# Design review: a minibinder for a Rhodothermaceae WYL domain-containing protein

The target is a WYL domain-containing protein from Rhodothermaceae, possibly a single domain of it.

Target sequence: MTRTEALQTIRRHAGDLLLIHFTKRTDGTHRRMLCIYNPEDAERQTFRFNPAARGLVPVWDVEKGARRFVNLDGVQSIRAMRRAMRRDDRPPIRRAAGDDWQSYQARVQDLF

Starting binder: SEELLRELADLLIEDVQIFNDFLDEVRANGGRFSPEDYTRIFKRMEHRVRRFFRERLGIDLDDPEEITELIIEAFFSSQ

This is the structural model for those sequences.
């Protein structure tokens, strides 16, 4: 997989759950990363360099709870995933009808 | 087994719905939820799976990657 193909695949799957296997650029060690690519979050971050020019793409590592770089030149596989369960196969989400975004987000954060 | 996956679905259905709402929000609006919220709900799912296996089956799932694969196979599909 070329650098360009890896980047296009990740960008095409913005908001998908991604399982990426790649080799680290610094030491060649294998990495397995469960992550989410969020273009707006990536744009909010300040970098001293252009990550794309160095073959790096910033993602959120869901398992480690940290922002990390994927080495695009070392990508071995990308598995993009979405929920398999259909909405009508499950009980409805318990929330007040007509909730605005902030109210919904606040209730979700109360689960933690 | 199908029965085990059905029990996991019942255990985690609300968490999976919330997590998918987070993912859909990234696709639609660039992520109004904090990135830390994705990790918090996913870690909650891992904890519930680990607890389920320990308490109901007597199995300690010590490898978080194995737990992740169970969640993925039960609730997510490749695109």
């Amino acid at each position: 997989m070329t650098r360009t193909e890896a980047l296009q695949t990740i960008r095409r799957h913005a908001g998908d759950l991604l399982l990426i296997h790649f080799t680290k650029r610094t030491d060649g060690t294998h990495r397995r990363m469960l992550c989410i690519y969020n273009p707006e979050d990536a744009e909010r971050q300040t970098f001293r360099f252009n990550p794309a020019a160095r073959g790096l793409v910033p993602v959120w590592d869901v398992e480690k709870g940290a922002r990390r770089f994927v080495n695009l030149d070392g990508v071995q596989s990308i598995r993009a995933m979405r929920r398999a369960m259909r909405r009508d196969d499950r009980p409805p989400i318990r929330r007040a009808a007509g909730d605005d975004w902030q109210s919904y987000q606040a209730r979700v954060q109360d689960l933690f | 087994s199908e029965e085990l996956l059905r029990e996991l679905a019942d255990l985690l259905i609300e968490d999976v719905q919330i997590f998918n709402d987070f993912l859909d929000e990234v696709r639609a609006n660039g992520g109004r939820f904090s990135p830390e919220d994705y990790t918090r709900i996913f870690k909650r799912m891992e904890h519930r799976v680990r607890r389920f296996f320990r308490e109901r089956l007597g199995i300690d799932l010590d490898d978080p990657e194995e737990i992740t694969e169970l969640i993925i196979e039960a609730f997510f599909s490749s695109q």

All structures and binding outcomes here come from computation, not from experimental measurement.

## Step 1: I41V and E66A

Together, I41V and E66A leave predicted binding about the same, so the starting design remains the reference. In binder helix 2, V41 reaches target F112, where isoleucine had no steady contact. Position 66, in helix 3, has no lasting contact as either residue. Binder E69 gains a salt bridge with target R32, to no net benefit.

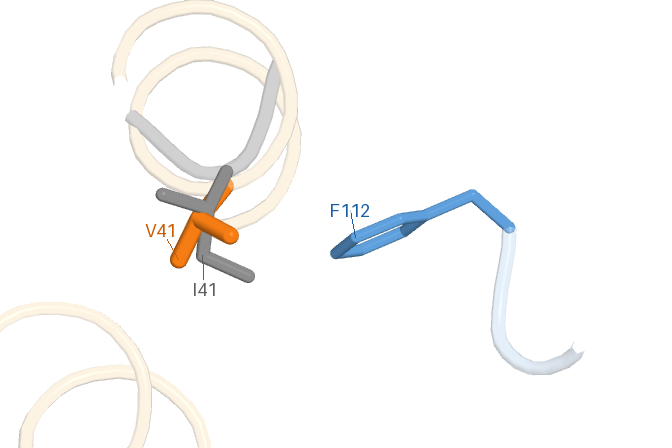
I41V beside target F112, with the old side chain gray, the new one orange and target residues blue. In every panel, a dashed line is a polar contact in that particular model; only those that persist from model to model count as bonds in the text.

## Step 2: F76L

F76L is predicted to impair binding and is dropped. The phenylalanine in helix 3 rests against target L17, R82 and R83, whereas the leucine variant cannot be placed reliably. The smaller side chain may fill this site less well in the starting binder.

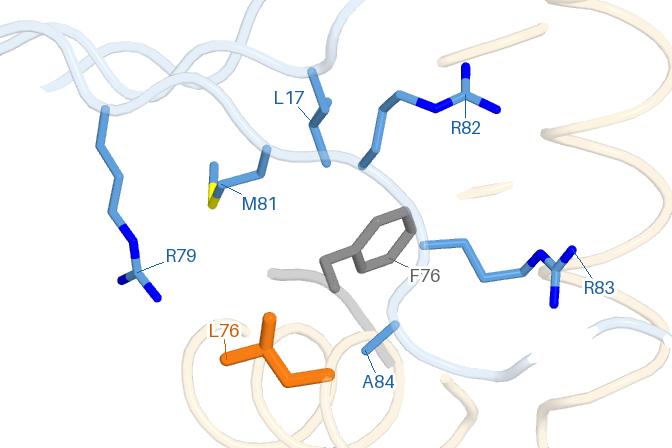
F76L laid onto the earlier pose, near target L17, R79 and M81 to A84.

## Step 3: Y38F and F76L

Pairing Y38F with F76L is predicted to improve binding, and the pair becomes the reference. Position 38, in helix 2, still packs against target I36, and losing the hydroxyl may suit that nonpolar neighbor. L76 only grazes target R79, M81 and R82. Helix 1 gains contacts with target V62, R86 and L111, while the binder's C-terminal end loses backbone hydrogen bonds. Since F76L alone was unfavorable, Y38F seems to make the difference, though it is not tested by itself.

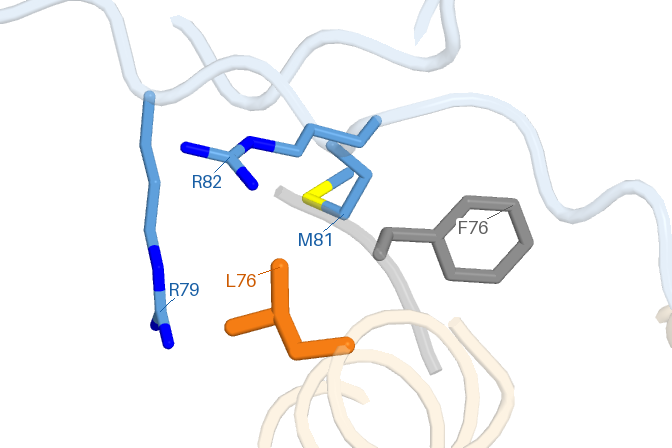
F76L near target R79, M81 and R82, with the old binder laid onto the new pose.

## Step 4: F75I and Q79M

With F75I and Q79M, the design is expected to be a weaker binder, and neither is kept. Position 75, in helix 3, has no steady contact before or after. Terminal Q79 packs against target R82, which methionine only brushes, and binder E73 loses its salt bridge with target R79. A looser C-terminal end could explain the result, but the two mutations cannot be separated.

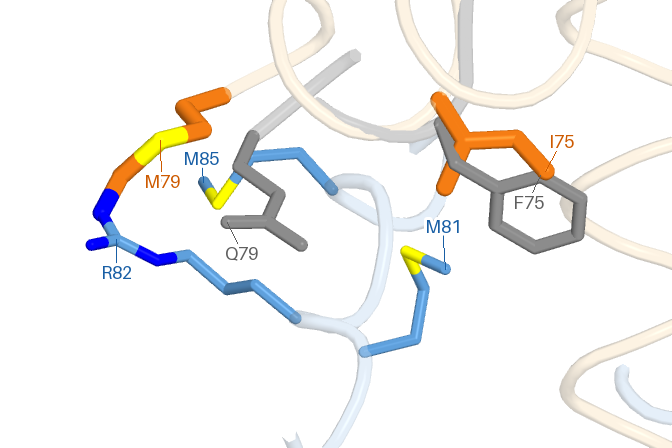
Q79M and F75I near target M81, R82 and M85, with the old binder laid onto the new pose.

## Step 5: D24G

D24G is predicted to diminish binding, so the reference stands. The helix 1 aspartate forms salt bridges with target R83 and R94, and glycine keeps neither. Nearby binder D21 also loses its hold on target I93. This arginine-rich loop probably favors an acidic partner, and glycine may also destabilize the helix.

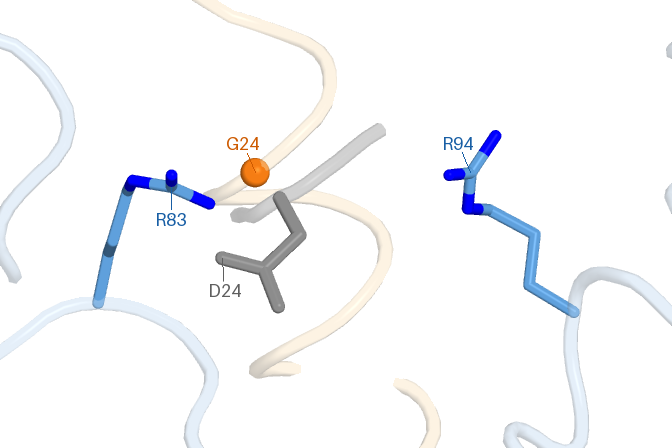
D24G with target R83 and R94.

## Step 6: L23Q and I41V

Predicted binding hardly moves with L23Q and I41V, which are not carried forward. In helix 1, position 23 trades packing on target I36 for contact with target G15. Both isoleucine and valine at 41 touch target F112 here. Position 23 appears to tolerate a flexible polar side chain, at least in this pairing.

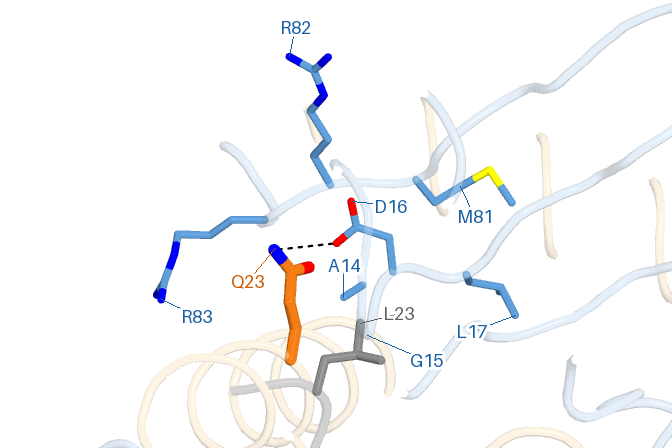
L23Q near target A14 to L17 and M81 to R83.

## Step 7: I72K

I72K is predicted to impair binding and is set aside. Lysine preserves this helix 3 position's packing against target M81 but brings a positive charge close to target R79. The salt bridge from binder E73 to that arginine disappears. Charge repulsion is a plausible cause.

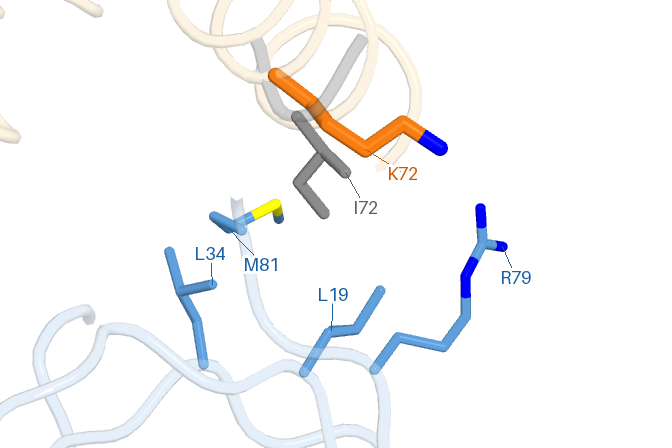
I72K among target L19, L34, R79 and M81.

## Step 8: E69I

E69I is predicted to boost binding and joins the reference. The helix 3 glutamate formed a salt bridge with target R79, while isoleucine makes no steady contact, and binder E73 loses its bridge too. In exchange, the backbone of binder G31 hydrogen-bonds to target N38, binder T68 packs against target E63, and binder E46 no longer sits close to that like-charged residue. The benefit may come from this resettling, since the contacts at 69 do not explain it.

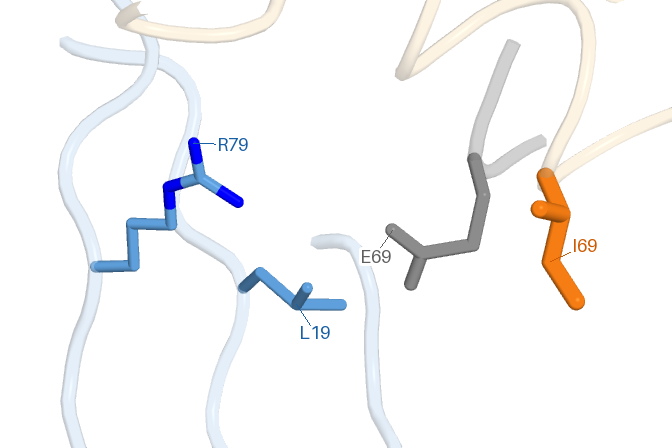
E69I near target L19 and R79.

## Step 9: E25Q

E25Q is expected to give a far weaker binder and is not kept. Both side chains, in helix 1, pack against target R95 and Y104, but glutamine lacks the charge to complement the arginine. Hydrogen bonds from binder R27 to the target G15 backbone and from binder D37 to target Q109 are also lost. Charge probably matters here, although the reference shows no salt bridge at this position.

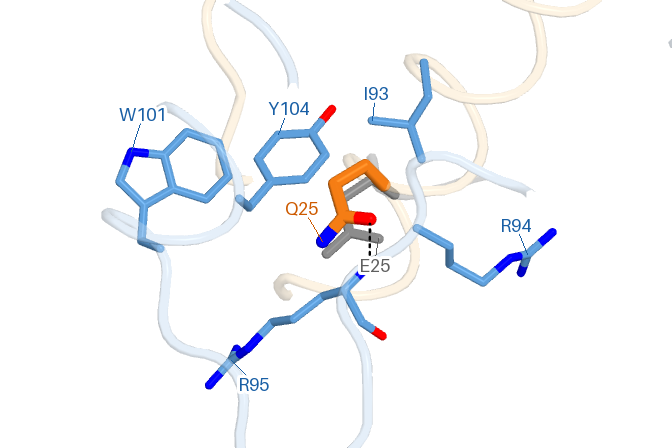
E25Q near target I93 to R95, W101 and Y104.

## Step 10: D37A and R40A

The combination of D37A and R40A is predicted to diminish binding sharply, leaving the reference unchanged. Both original helix 2 residues hydrogen-bond to target Q109, and they pack against target V108 and F112, respectively. The alanines touch target Q105 and Q109 but cannot make those bonds, and binder F22 loses target L111 and F112. The pair seems to secure this target helix, though each residue's share is unknown.

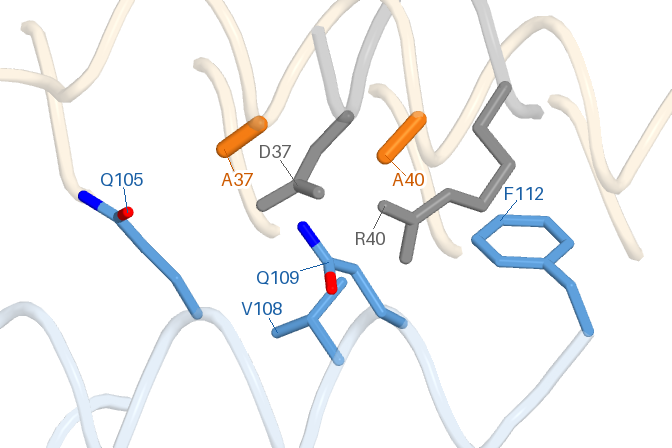
D37A and R40A facing target Q105, V108, Q109 and F112.

## Step 11: F19L

F19L is predicted to impair binding severely and is discarded. The helix 1 phenylalanine packs against target L17 and I36, whereas leucine holds no steady contact. Binder F38 picks up target L17 and V62, but binder R27 and G31 lose their hydrogen bonds to the target. This hydrophobic patch appears to need the ring's reach.

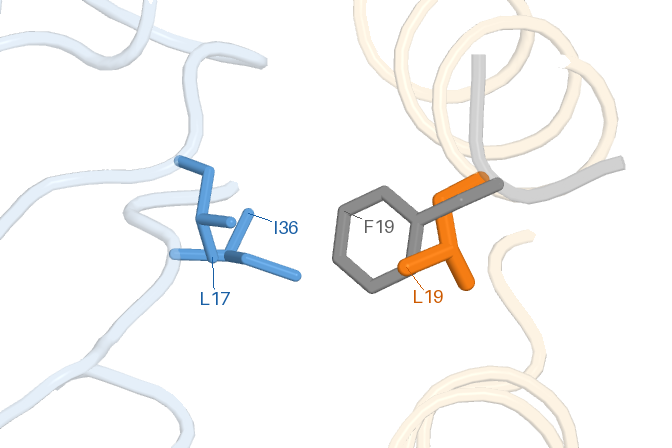
F19L with target L17 and I36.

## Step 12: S78D

S78D makes for a weaker predicted binder, so serine stays. In the C-terminal tail, aspartate packs against target M85, where serine had no steady contact, while binder R27 loses its hydrogen bond to the target G15 backbone. The local contacts offer no clear explanation.

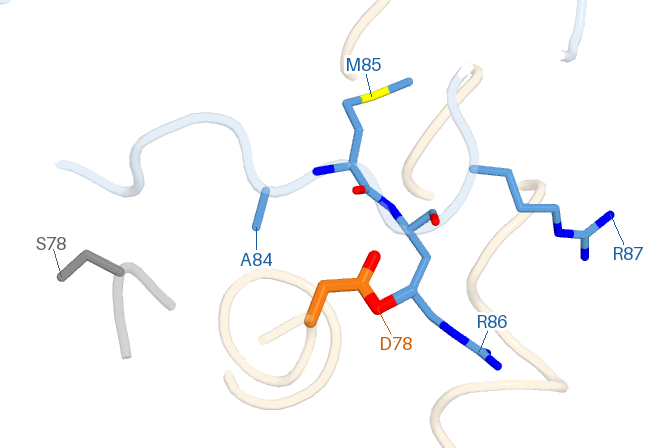
S78D beside target A84 to R87, with the old binder laid onto the new pose.

## Step 13: L76K and S78A

L76K with S78A is predicted to diminish binding, and both are dropped. L76 only skims target M81 and R82, while lysine lies against the like-charged target R79. A78 adds packing on target A84 and a backbone hydrogen bond with target M85, but binder F22 loses target L111 and F112. Repulsion would echo step 7, although the lysine's effect is not isolated.

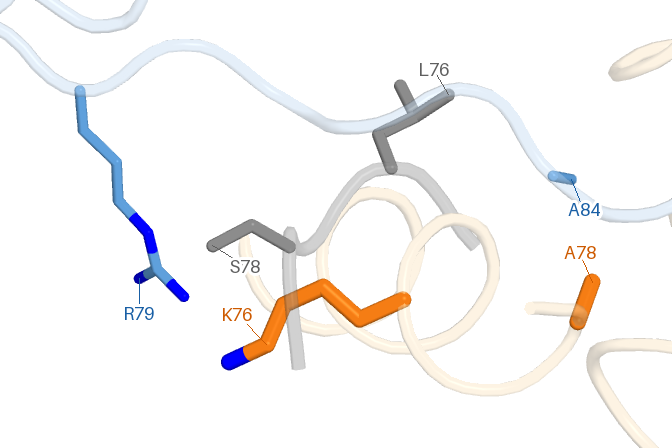
S78A and L76K near target R79 and A84, with the old binder laid onto the new pose.

## Step 14: F22L

F22L brings a large predicted loss of binding and is not adopted. From helix 1, the phenylalanine spans target V108, L111 and F112, while leucine reaches only V108. As at position 19, hydrophobicity alone seems insufficient without the breadth of the ring.

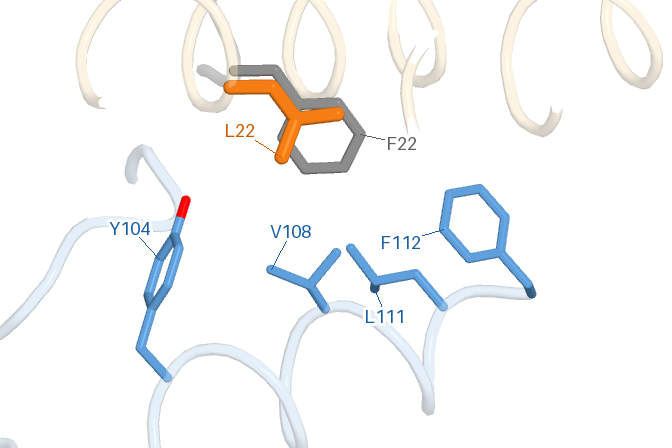
F22L facing target Y104, V108, L111 and F112.

## Step 15: L23F and P35A

A much weaker binder is expected from L23F and P35A, so the reference holds. L23 packs against target D16 and I36. P35, in helix 2, rests on target W60 and hydrogen-bonds to it through the backbone. The variant has no dependable pose. Crowding at 23 or loss of the proline's shape could be responsible.

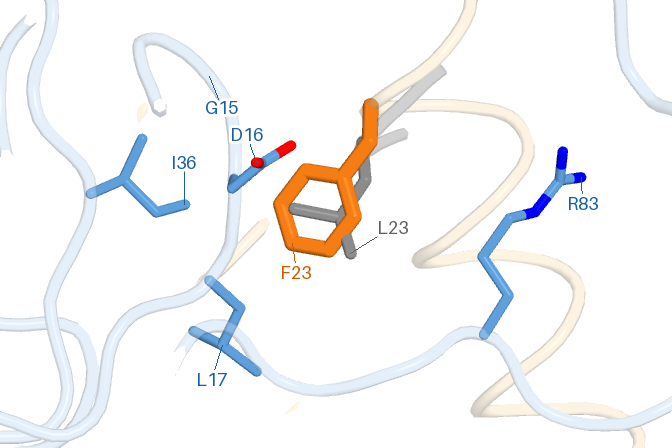
L23F near target G15 to L17, I36 and R83.

## Step 16: F33Y

F33Y is predicted to improve binding and is carried forward. In the loop between helices 1 and 2, phenylalanine only grazes target W101. Tyrosine packs against target N38 and D41 and hydrogen-bonds to D41, so the added hydroxyl likely gives the ring a polar anchor. Binder E25 also gains a salt bridge with target R95.

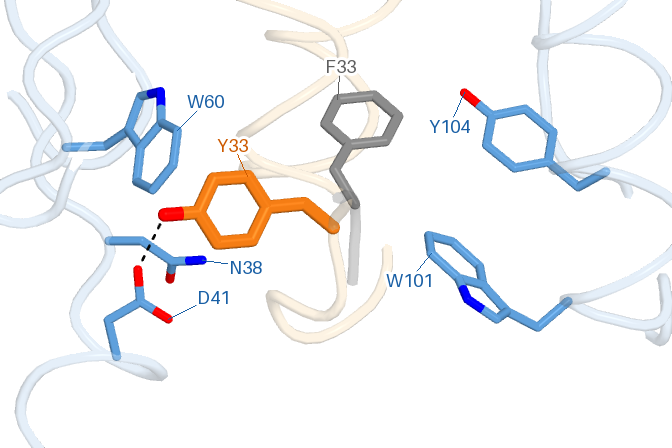
F33Y among target N38, D41, W60, W101 and Y104.

## Step 17: R44K

R44K is predicted to impair binding, and arginine is retained. In helix 2, R44 hydrogen-bonds to the backbone of target L111, which lysine scarcely touches. Binder E25 loses its bridge to target R95, and binder R40 its bond to target Q109. With charge conserved, arginine's reach and hydrogen-bonding geometry are the likely difference.

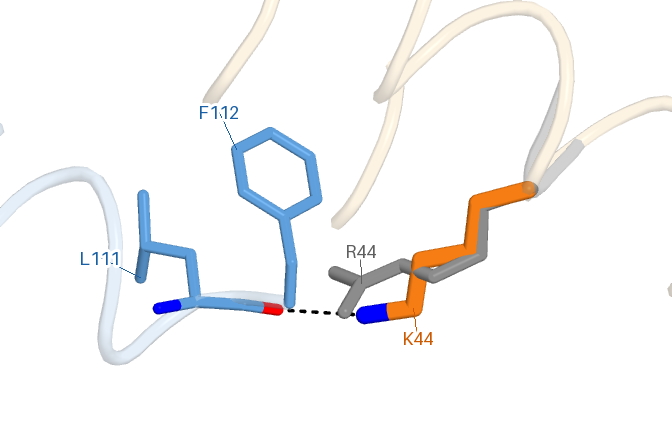
R44K beside target L111 and F112.

## The resulting design

The best design is the reference from step 16, carrying F33Y, Y38F, E69I and F76L. It is expected to be a far stronger binder than the start, and its interface is modelled with confidence.

Final binder: SEELLRELADLLIEDVQIFNDFLDEVRANGGRYSPEDFTRIFKRMEHRVRRFFRERLGIDLDDPEEITILIIEAFLSSQ

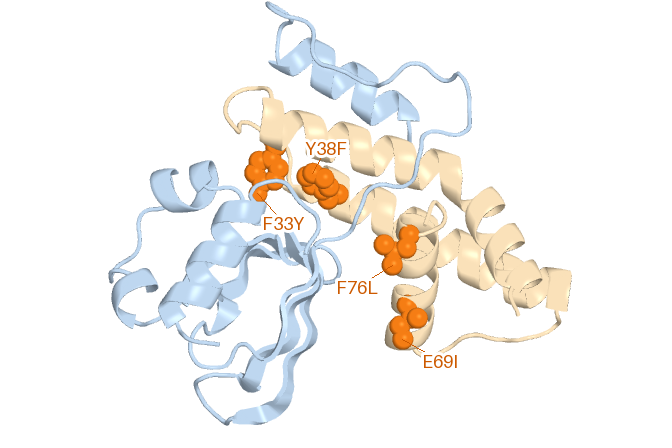
The final complex, with the target pale blue, the binder pale orange and side chains that differ from the start as orange spheres.

## What this target wants

The predictions favor aromatic rings on two hydrophobic patches: binder F19 and F38 at target L17, I36 and V62, and binder F22 across target V108, L111 and F112. Around these, they favor acidic residues at binder 24 and 25, facing target R83 and R95, and tyrosine at 33 for target D41. Binder R44 suits the target L111 backbone. The binder's D37 and R40 pair near target Q109 is worth keeping, as is P35 on target W60, although these were changed only in double mutations.

The models disfavor leucine at binder 19 or 22, removing the charge at 24 or 25, and lysine at 44 or near target R79. Salt bridges to that arginine appear dispensable, and binder position 41 accepts either isoleucine or valine.